# Mutations in a minibinder against a MafI family immunity protein

The target was a MafI family immunity protein from Gammaproteobacteria.

Target sequence: MNNLIEALNAGKRRGYEERCEIDGASFLFQYAIKKQNNLYYTYFFSVEESQMDVIEDDENEEIQTFRSLDEALSYLINRGAIVEKFSAIKNTLPF

Starting binder sequence: MKEIIKKLSDKQKRKISQILKLLDIRVEKAKSDAEIRDAFYFAASVIARISPDLAEPFLEIVRGNPFSVKDKEFPRQIILNLIKLVEN

A model of the two together, with the target as the first chain:
């Protein structure tokens, strides 16, 4: 937790991606968070592999803004994120 | 291929990377040589909607390489190399 807080306060992005099987269907999930201008921005991406053609339309991603870290993390946790897996990420975010 | 990728926007690169990662999942699950090739052709059709210029060199890779369910590491390494190139 302290490493995450320090990274975000330094303006660094954190997140991770994972593959999951849910009822025989394979999914790709991506999670990210950053702090900018005292706001916390979150990114959530979720697509089943059989539906990769929806990626063109941007309807499979969610970008949200929160005033507090706790709200931002709760949002991502409700979407399935595991905070212990957050690490440095490269150009996989819209921000 | 590198030159085309350099000209892509960050949003286009993100989408191409996501498509390639989904392609890797589909190749991992494939049960036949034809399923591997069909997965690549499907990914190419989606790539074409985002970057038509990238679709043709991607298709040339598919047509120029023998894919087999007995050696999935080969097509998966091609996909991983492309992901690295896009996310670079």
């Amino acid at each position: 937790m302290n490493n995450l807080i320090e990274a975000l306060n330094a303006g660094k992005r954190r997140g991770y991606e994972e593959r999951c099987e849910i009822d025989g269907a394979s999914f790709l999930f991506q999670y990210a968070i950053k702090k900018q201008n005292n706001l916390y921005y979150t990114y959530f991406f979720s697509v089943e592999e059989s539906q990769m053609d929806v990626i063109e339309d941007d309807e499979n991603e969610e970008i949200q803004t929160f005033r507090s870290l706790d709200e931002a993390l709760s949002y991502l946790i409700n979407r399935g994120a595991i905070v212990e897996k957050f690490s440095a990420i490269k150009n996989t975010l819209p921000f | 291929m590198k030159e085309i990728i350099k000209k892509l926007s960050d949003k286009q690169k993100r989408k191409i990377s996501q498509i390639l990662k989904l392609l890797d999942i589909r190749v991992e699950k494939a049960k036949s040589d034809a399923e591997i090739r069909d997965a690549f052709y499907f990914a190419a059709s989606v790539i074409a909607r985002i970057s038509p210029d990238l679709a043709e060199p991607f298709l040339e890779i598919v047509r120029g390489n023998p894919f087999s369910v007995k050696d999935k590491e080969f097509p998966r390494q091609i996909i991983l190399n492309l992901i690295k190139l896009v996310e670079n």

All structures and binding effects described here were computed, and would need to be confirmed by experiment.

## Helix 2 and its target partners

The first mutant of the starting binder was R14L/Q18G, in helix 2. R14 had formed a salt bridge with target E61 and lain against target T92, L93 and P94, while Q18 had hydrogen-bonded to target Q30 and Y43 and rested on F45. The main finding was that the pair greatly weakened the predicted interaction. The mutant could not be placed reliably on the target. Removing both polar side chains probably cost it an anchor, though their shares could not be separated.

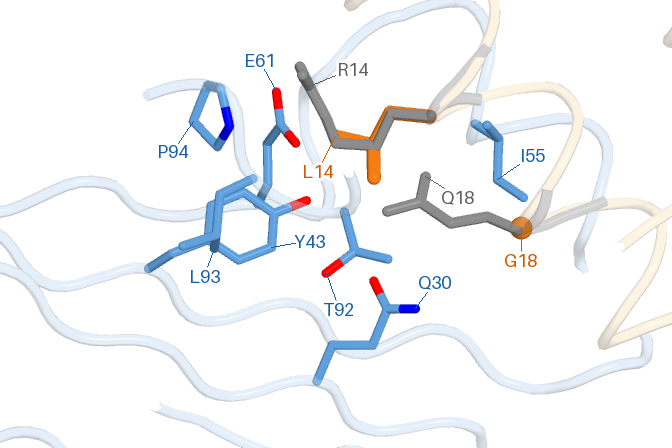
R14L/Q18G laid onto the parent's pose, with old side chains gray, new ones orange, and target residues including Q30, Y43 and E61 blue. Only one of the repeated predictions is pictured each time, with dashes for its possible hydrogen bonds; only those that persist from model to model count as bonds in the text.

K21A/D24E changed binder K21, which had paired with target E17 and touched L28, and binder D24, which had packed and paired with target R19. With these mutations applied, predicted binding was reduced. E24 kept the salt bridge, whereas A21 only grazed the target, so the missing lysine contacts were a plausible cause.

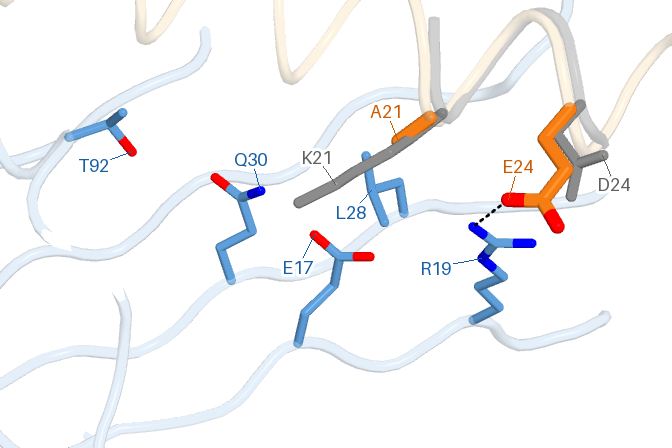
K21A/D24E, with target E17, R19 and L28.

R14E reversed the charge of the binder residue that met target E61 and the T92–P94 loop. The outcome was a large loss of predicted binding, and no reliable bound arrangement emerged. A glutamate would probably be repelled by target E61 and cover less of the loop.

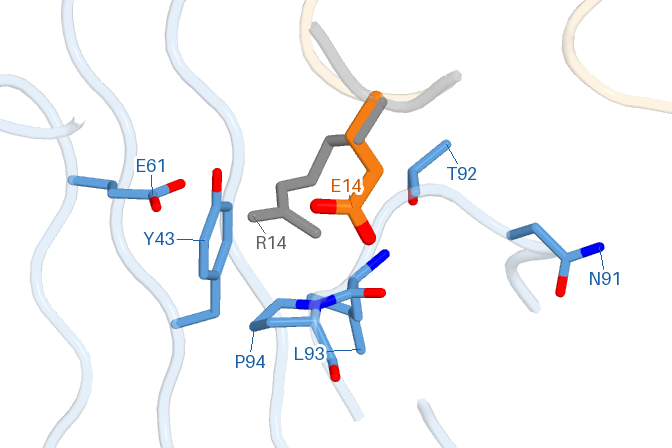
R14E laid onto the parent's pose, with target E61, T92, L93 and P94.

I25M replaced a binder isoleucine that had rested on target R19 and E49. This mutation strengthened the modelled interaction, and the mutant became the parent. M25 kept both partners and also reached target S26 and F27, suggesting that a longer, unbranched side chain fitted this strand better. Elsewhere, binder A43 met target M52, and binder E28 lost its salt bridge to target R19.

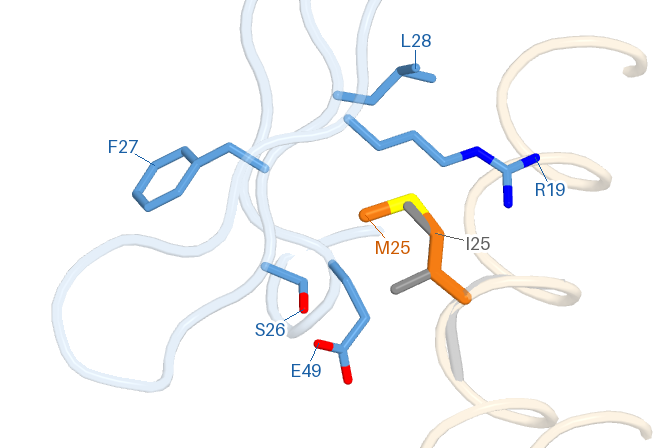
I25M, with target R19, S26, F27 and E49.

## The surface around target E49 and M52

R26V/R49K altered two binder arginines. R26 had formed a salt bridge with target E49 and hydrogen bonds to the backbone of E49 and S50, and R49, in helix 3, had paired with target E56. With both mutations applied, predicted binding was maintained, and the parent was kept. V26 and K49 still lay against target E49 and E56, respectively, but without salt bridges, which implied that those charge pairs contributed little overall.

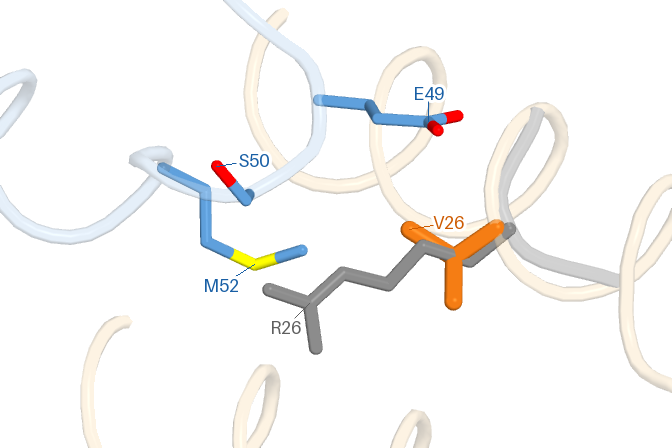
R26V, with target E49, S50 and M52.

In L22V/F40M, the binder's leucine had contacted target L28, V47, E49, M52 and I55, while its phenylalanine had no persistent target partner. The outcome was a gain in predicted binding, and both mutations were carried forward. V22 retained only target E49 and M52, M40 made no lasting contact, and binder Q18 now reached target I55. The contacts did not readily explain the gain. A smaller residue may have let helix 2 settle better, but an indirect effect of M40 was also possible.

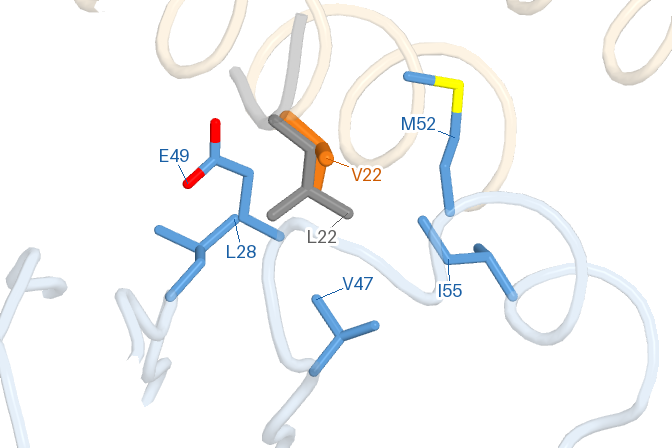
L22V, with target L28, V47, E49, M52 and I55.

R26I/F42R changed binder R26, which by now only leaned on target E49, and binder F42, which had covered target M52 and D53. The pair strengthened the computed interaction, and this mutant became the parent. I26 made only glancing contact. R42 stayed against target M52 while adding a salt bridge to D53 and a hydrogen bond to the S50 backbone, and binder M25 extended its packing to target L28 and E49. Arginine seemed suited to this partly nonpolar, partly acidic patch, although neither mutation was tested alone.

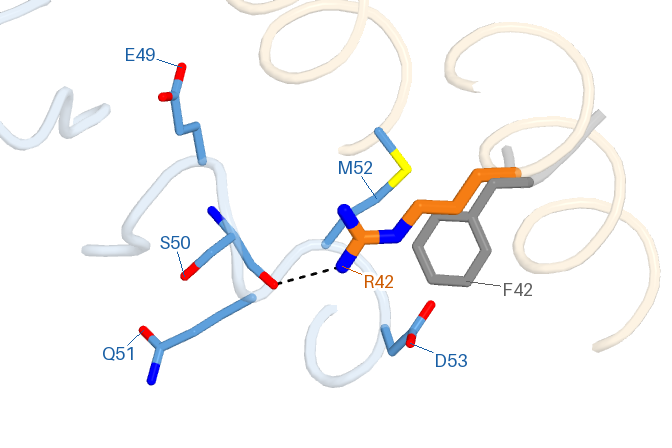
F42R, with target S50, M52 and D53.

## Charged positions across the interface

D10Q/E87Q neutralized binder D10, which had brushed target N91, and binder E87, which had rested on target T92. With these changes, binding was predicted to be maintained, and neither was kept. Both glutamines merely skimmed the same target loop, suggesting that the original charges mattered little.

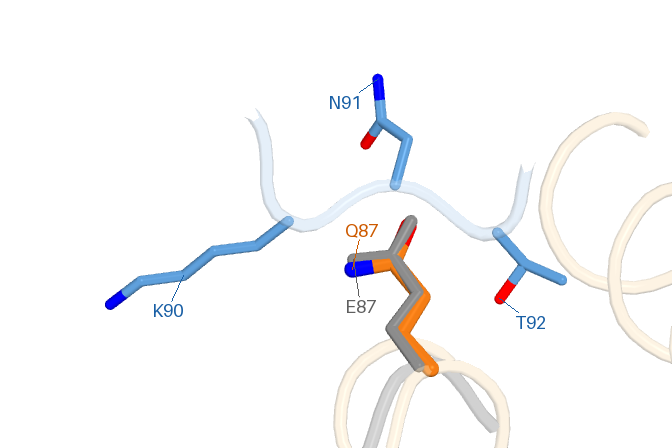
E87Q, with target K90, N91 and T92.

R49P removed the binder arginine that formed a salt bridge with target E56. The outcome was no real change in predicted binding, so the parent stood. P49 lay against target E56 without a charge pair. Although proline often disrupts helices, it was apparently tolerated here.

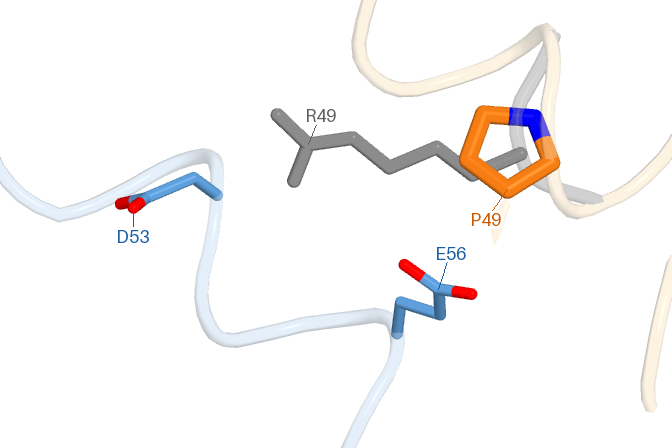
R49P, with target D53 and E56.

D24E, now alone, lengthened the binder aspartate that packed and paired with target R19. It left the modelled interaction essentially unchanged and was not retained. E24 preserved the salt bridge, so either acid appeared adequate. This pointed to K21A as the likelier cause of the earlier K21A/D24E loss, although the parents differed.

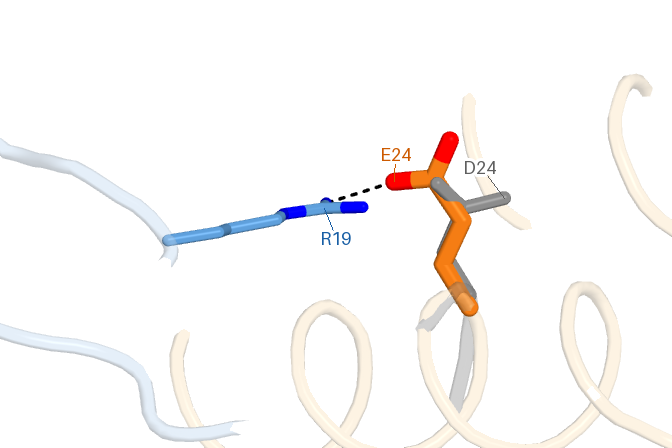
D24E, with target R19.

R14E was revisited in the current parent, where binder R14 paired with target E61 and lay against Y43, T92, L93 and P94. With the mutation applied, predicted binding was sharply reduced. The binder shifted on the target, E14 found no stable partner, and binder K15 and Q18 lost interactions with target I55. The gains made elsewhere evidently could not offset the loss of the arginine and the probable repulsion from target E61.

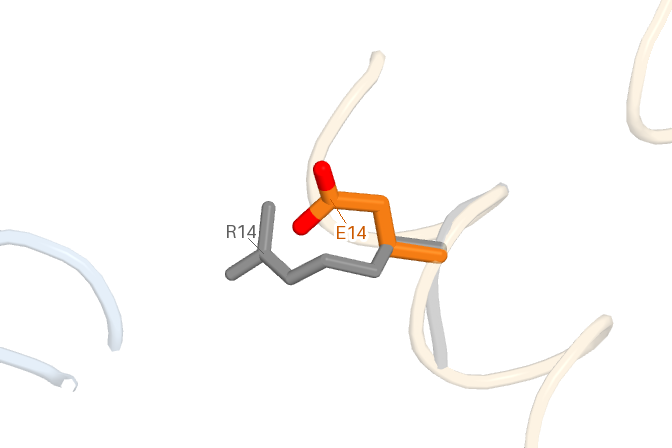
R14E, with the parent binder laid onto the mutant's pose.

R49K, on its own, kept a positive charge at the binder position that paired with target E56. The result was no appreciable change in computed binding, and the parent was kept. K49 touched target E56 but formed no salt bridge. Together with the proline mutant, this suggested that the bridge was dispensable, as charge pairs that compete with water often are.

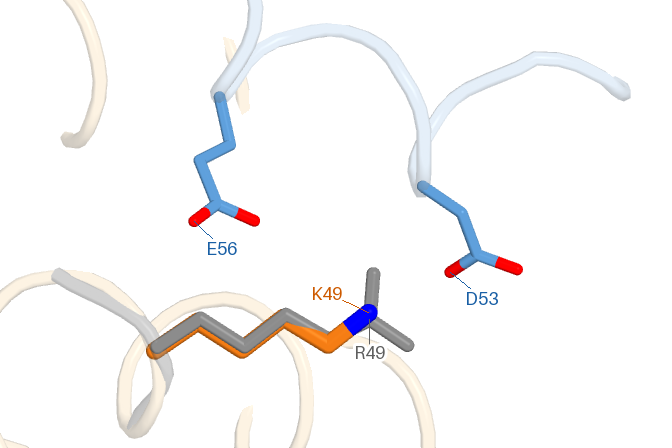
R49K, with target D53 and E56.

## Helices 2 and 3 and the binder's C terminus

V46W enlarged a valine in binder helix 3 that had sat against target M52 and D53. The mutation weakened the predicted interaction and was discarded. W46 kept contact with target M52 only. Binder R42 lost its bonds to target S50 and D53, and binder A43 came away from target M52, so the bulky indole probably crowded its neighbors out of place.

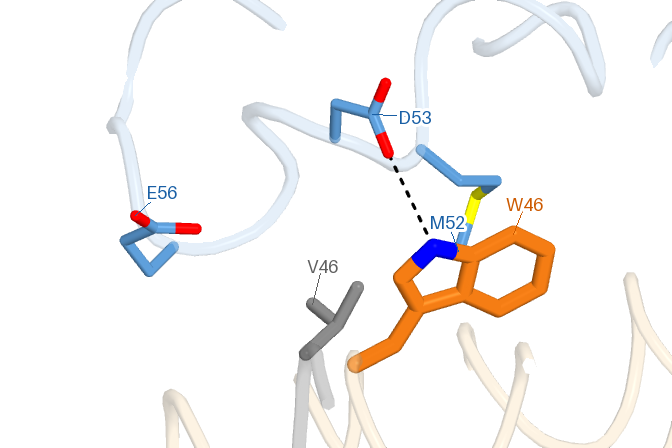
V46W, with target M52, D53 and E56.

In K15R/M25Y, binder K15 had paired with target D58, packed against I55 and hydrogen-bonded to its backbone. Binder M25 had spanned target R19, S26, F27, L28 and E49. With both replaced, predicted binding was reduced. R15 added bonds to target E56 and E61, but Y25 retained only target R19 and S26, and binder Q18 and K21 each lost some packing. The extra polar bonds may have failed to compensate for a poorer nonpolar fit, though neither mutation was isolated.

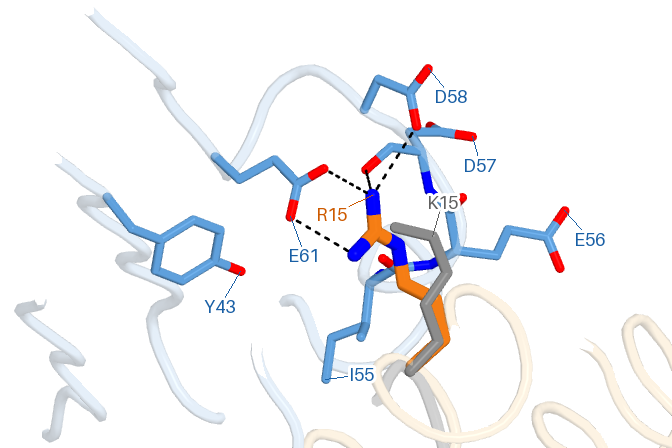
K15R, with target I55, E56, D58 and E61.

R14K/K29S changed binder R14, with its contacts to target Y43, E61 and the T92–P94 loop, and binder K29, which had paired with target E21 and E49 and hydrogen-bonded to S26. The outcome was a loss of predicted binding. K14 kept the salt bridge to target E61 but packed only against P94, while S29 scarcely reached target E49. Either the reduced coverage of the loop or the missing bonds of K29 could have been responsible.

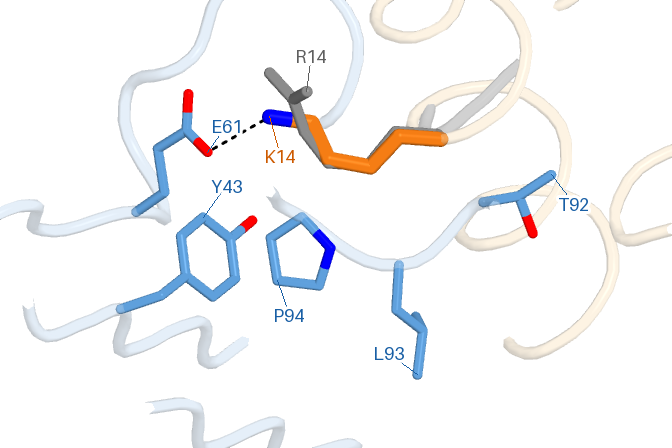
R14K, with target Y43, E61, T92, L93 and P94.

N88Q lengthened the binder's C-terminal residue, which had only brushed target K90. It left the computed interaction about as it was and was not adopted. Q88 had no persistent target partner, consistent with a position too peripheral to matter much.

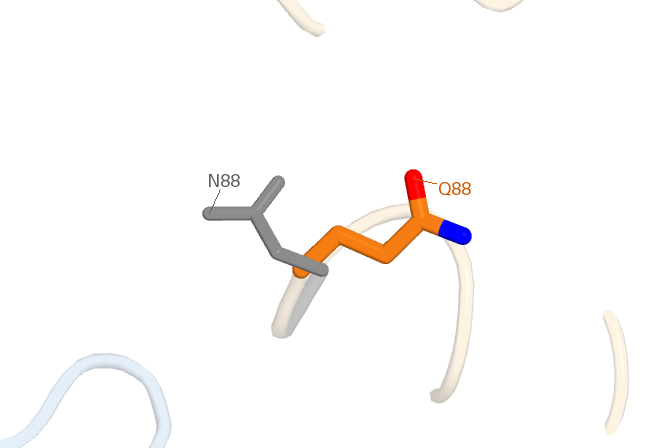
The N88Q site on the binder.

M25F/R42D replaced binder M25, which lay across target R19, S26–L28 and E49, and binder R42, which engaged target S50, M52 and D53. With the pair applied, predicted binding was maintained, and the parent stayed in place. F25 kept target R19, S26 and L28, whereas D42 made only faint contact with target M52. The contacts did not explain why an acid was tolerated near target D53. The two mutations may have offset each other, or the bonds of R42 may have been worth less than they appeared.

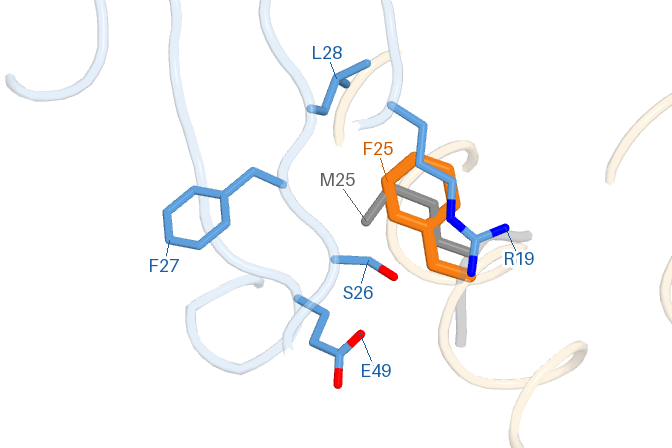
M25F, with target R19, S26, F27, L28 and E49.

Q18L replaced the binder glutamine that hydrogen-bonded to target Q30 and Y43 and rested on F45 and I55. The outcome was weaker predicted binding. L18 preserved the packing but could form neither hydrogen bond. Because the two side chains are similar in size, the loss suggested that this site needed the polar amide.

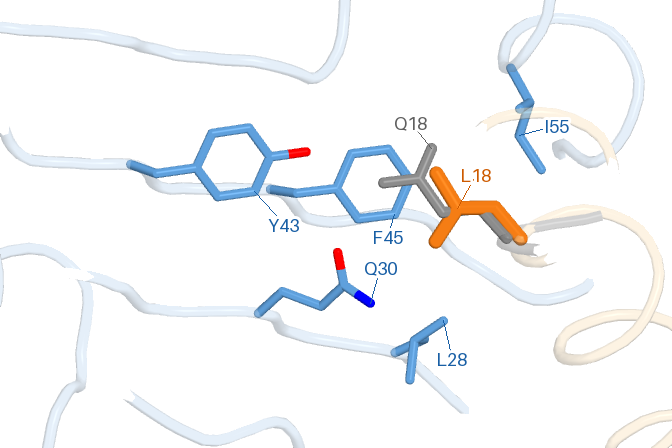
Q18L, with target Q30, Y43, F45 and I55.

I26Y/R42H changed binder I26, which had grazed target E49 and M52, and binder R42, with its bonds to target S50 and D53 and its packing against M52. The pair weakened the modelled interaction. Y26 hardly reached the target. H42 remained on target M52 and hydrogen-bonded to D53, but lacked the salt bridge and backbone bond. Since the D42 mutant had lost those too without a net penalty, the tyrosine may have contributed, and the cause remained unresolved.

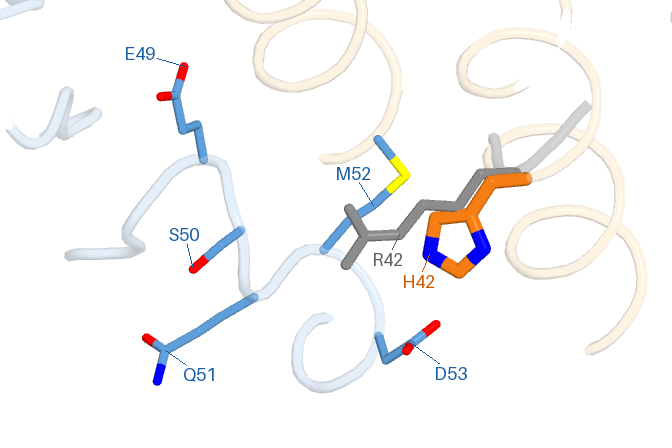
R42H, with target S50, M52 and D53.

## The interface as a whole

The best design was L22V/I25M/R26I/F40M/F42R. It was predicted to bind far better than the starting binder, and its interface was modelled with confidence.

Final binder sequence: MKEIIKKLSDKQKRKISQILKVLDMIVEKAKSDAEIRDAMYRAASVIARISPDLAEPFLEIVRGNPFSVKDKEFPRQIILNLIKLVEN

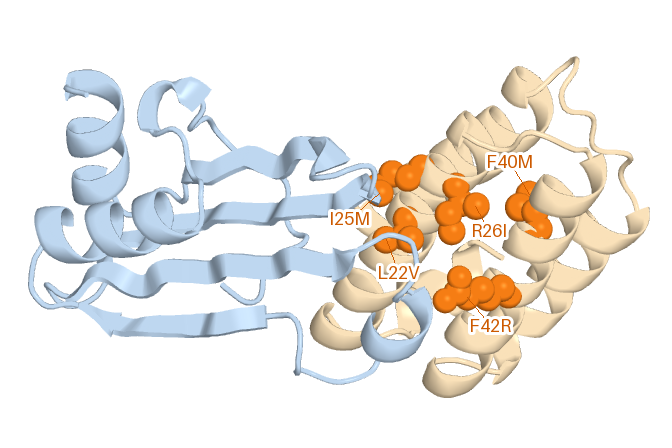
The final complex, with the target pale blue, the binder pale orange, and side chains that differ from the start as orange spheres.

The predictions favored an interface carried by binder helix 2. Its clearest requirements were arginine at position 14, pairing with target E61 while covering Y43 and the T92–P94 loop, and glutamine at position 18, hydrogen-bonding to target Q30 and Y43. Methionine at position 25, spread over target S26–L28, gave the only gain traced to a single mutation. Lysines at binder positions 15, 21 and 29 matched acidic target residues, although the evidence for them came from double mutants, and either acid at position 24 suited target R19.

Around target M52, the predictions favored modest nonpolar side chains, namely valine at binder positions 22 and 46 and isoleucine at 26, alongside arginine at 42. The benefit of V22 could not be separated from that of M40, nor that of I26 from R42, and the arginine did not appear indispensable. Binder positions 10, 49, 87 and 88 tolerated the substitutions tried.

Above all, the predictions argued against an acid at binder position 14. They also disfavored leucine at 18, tryptophan at 46 and, less certainly, shortening the lysines at 21 and 29 or placing tyrosine at 25 or 26.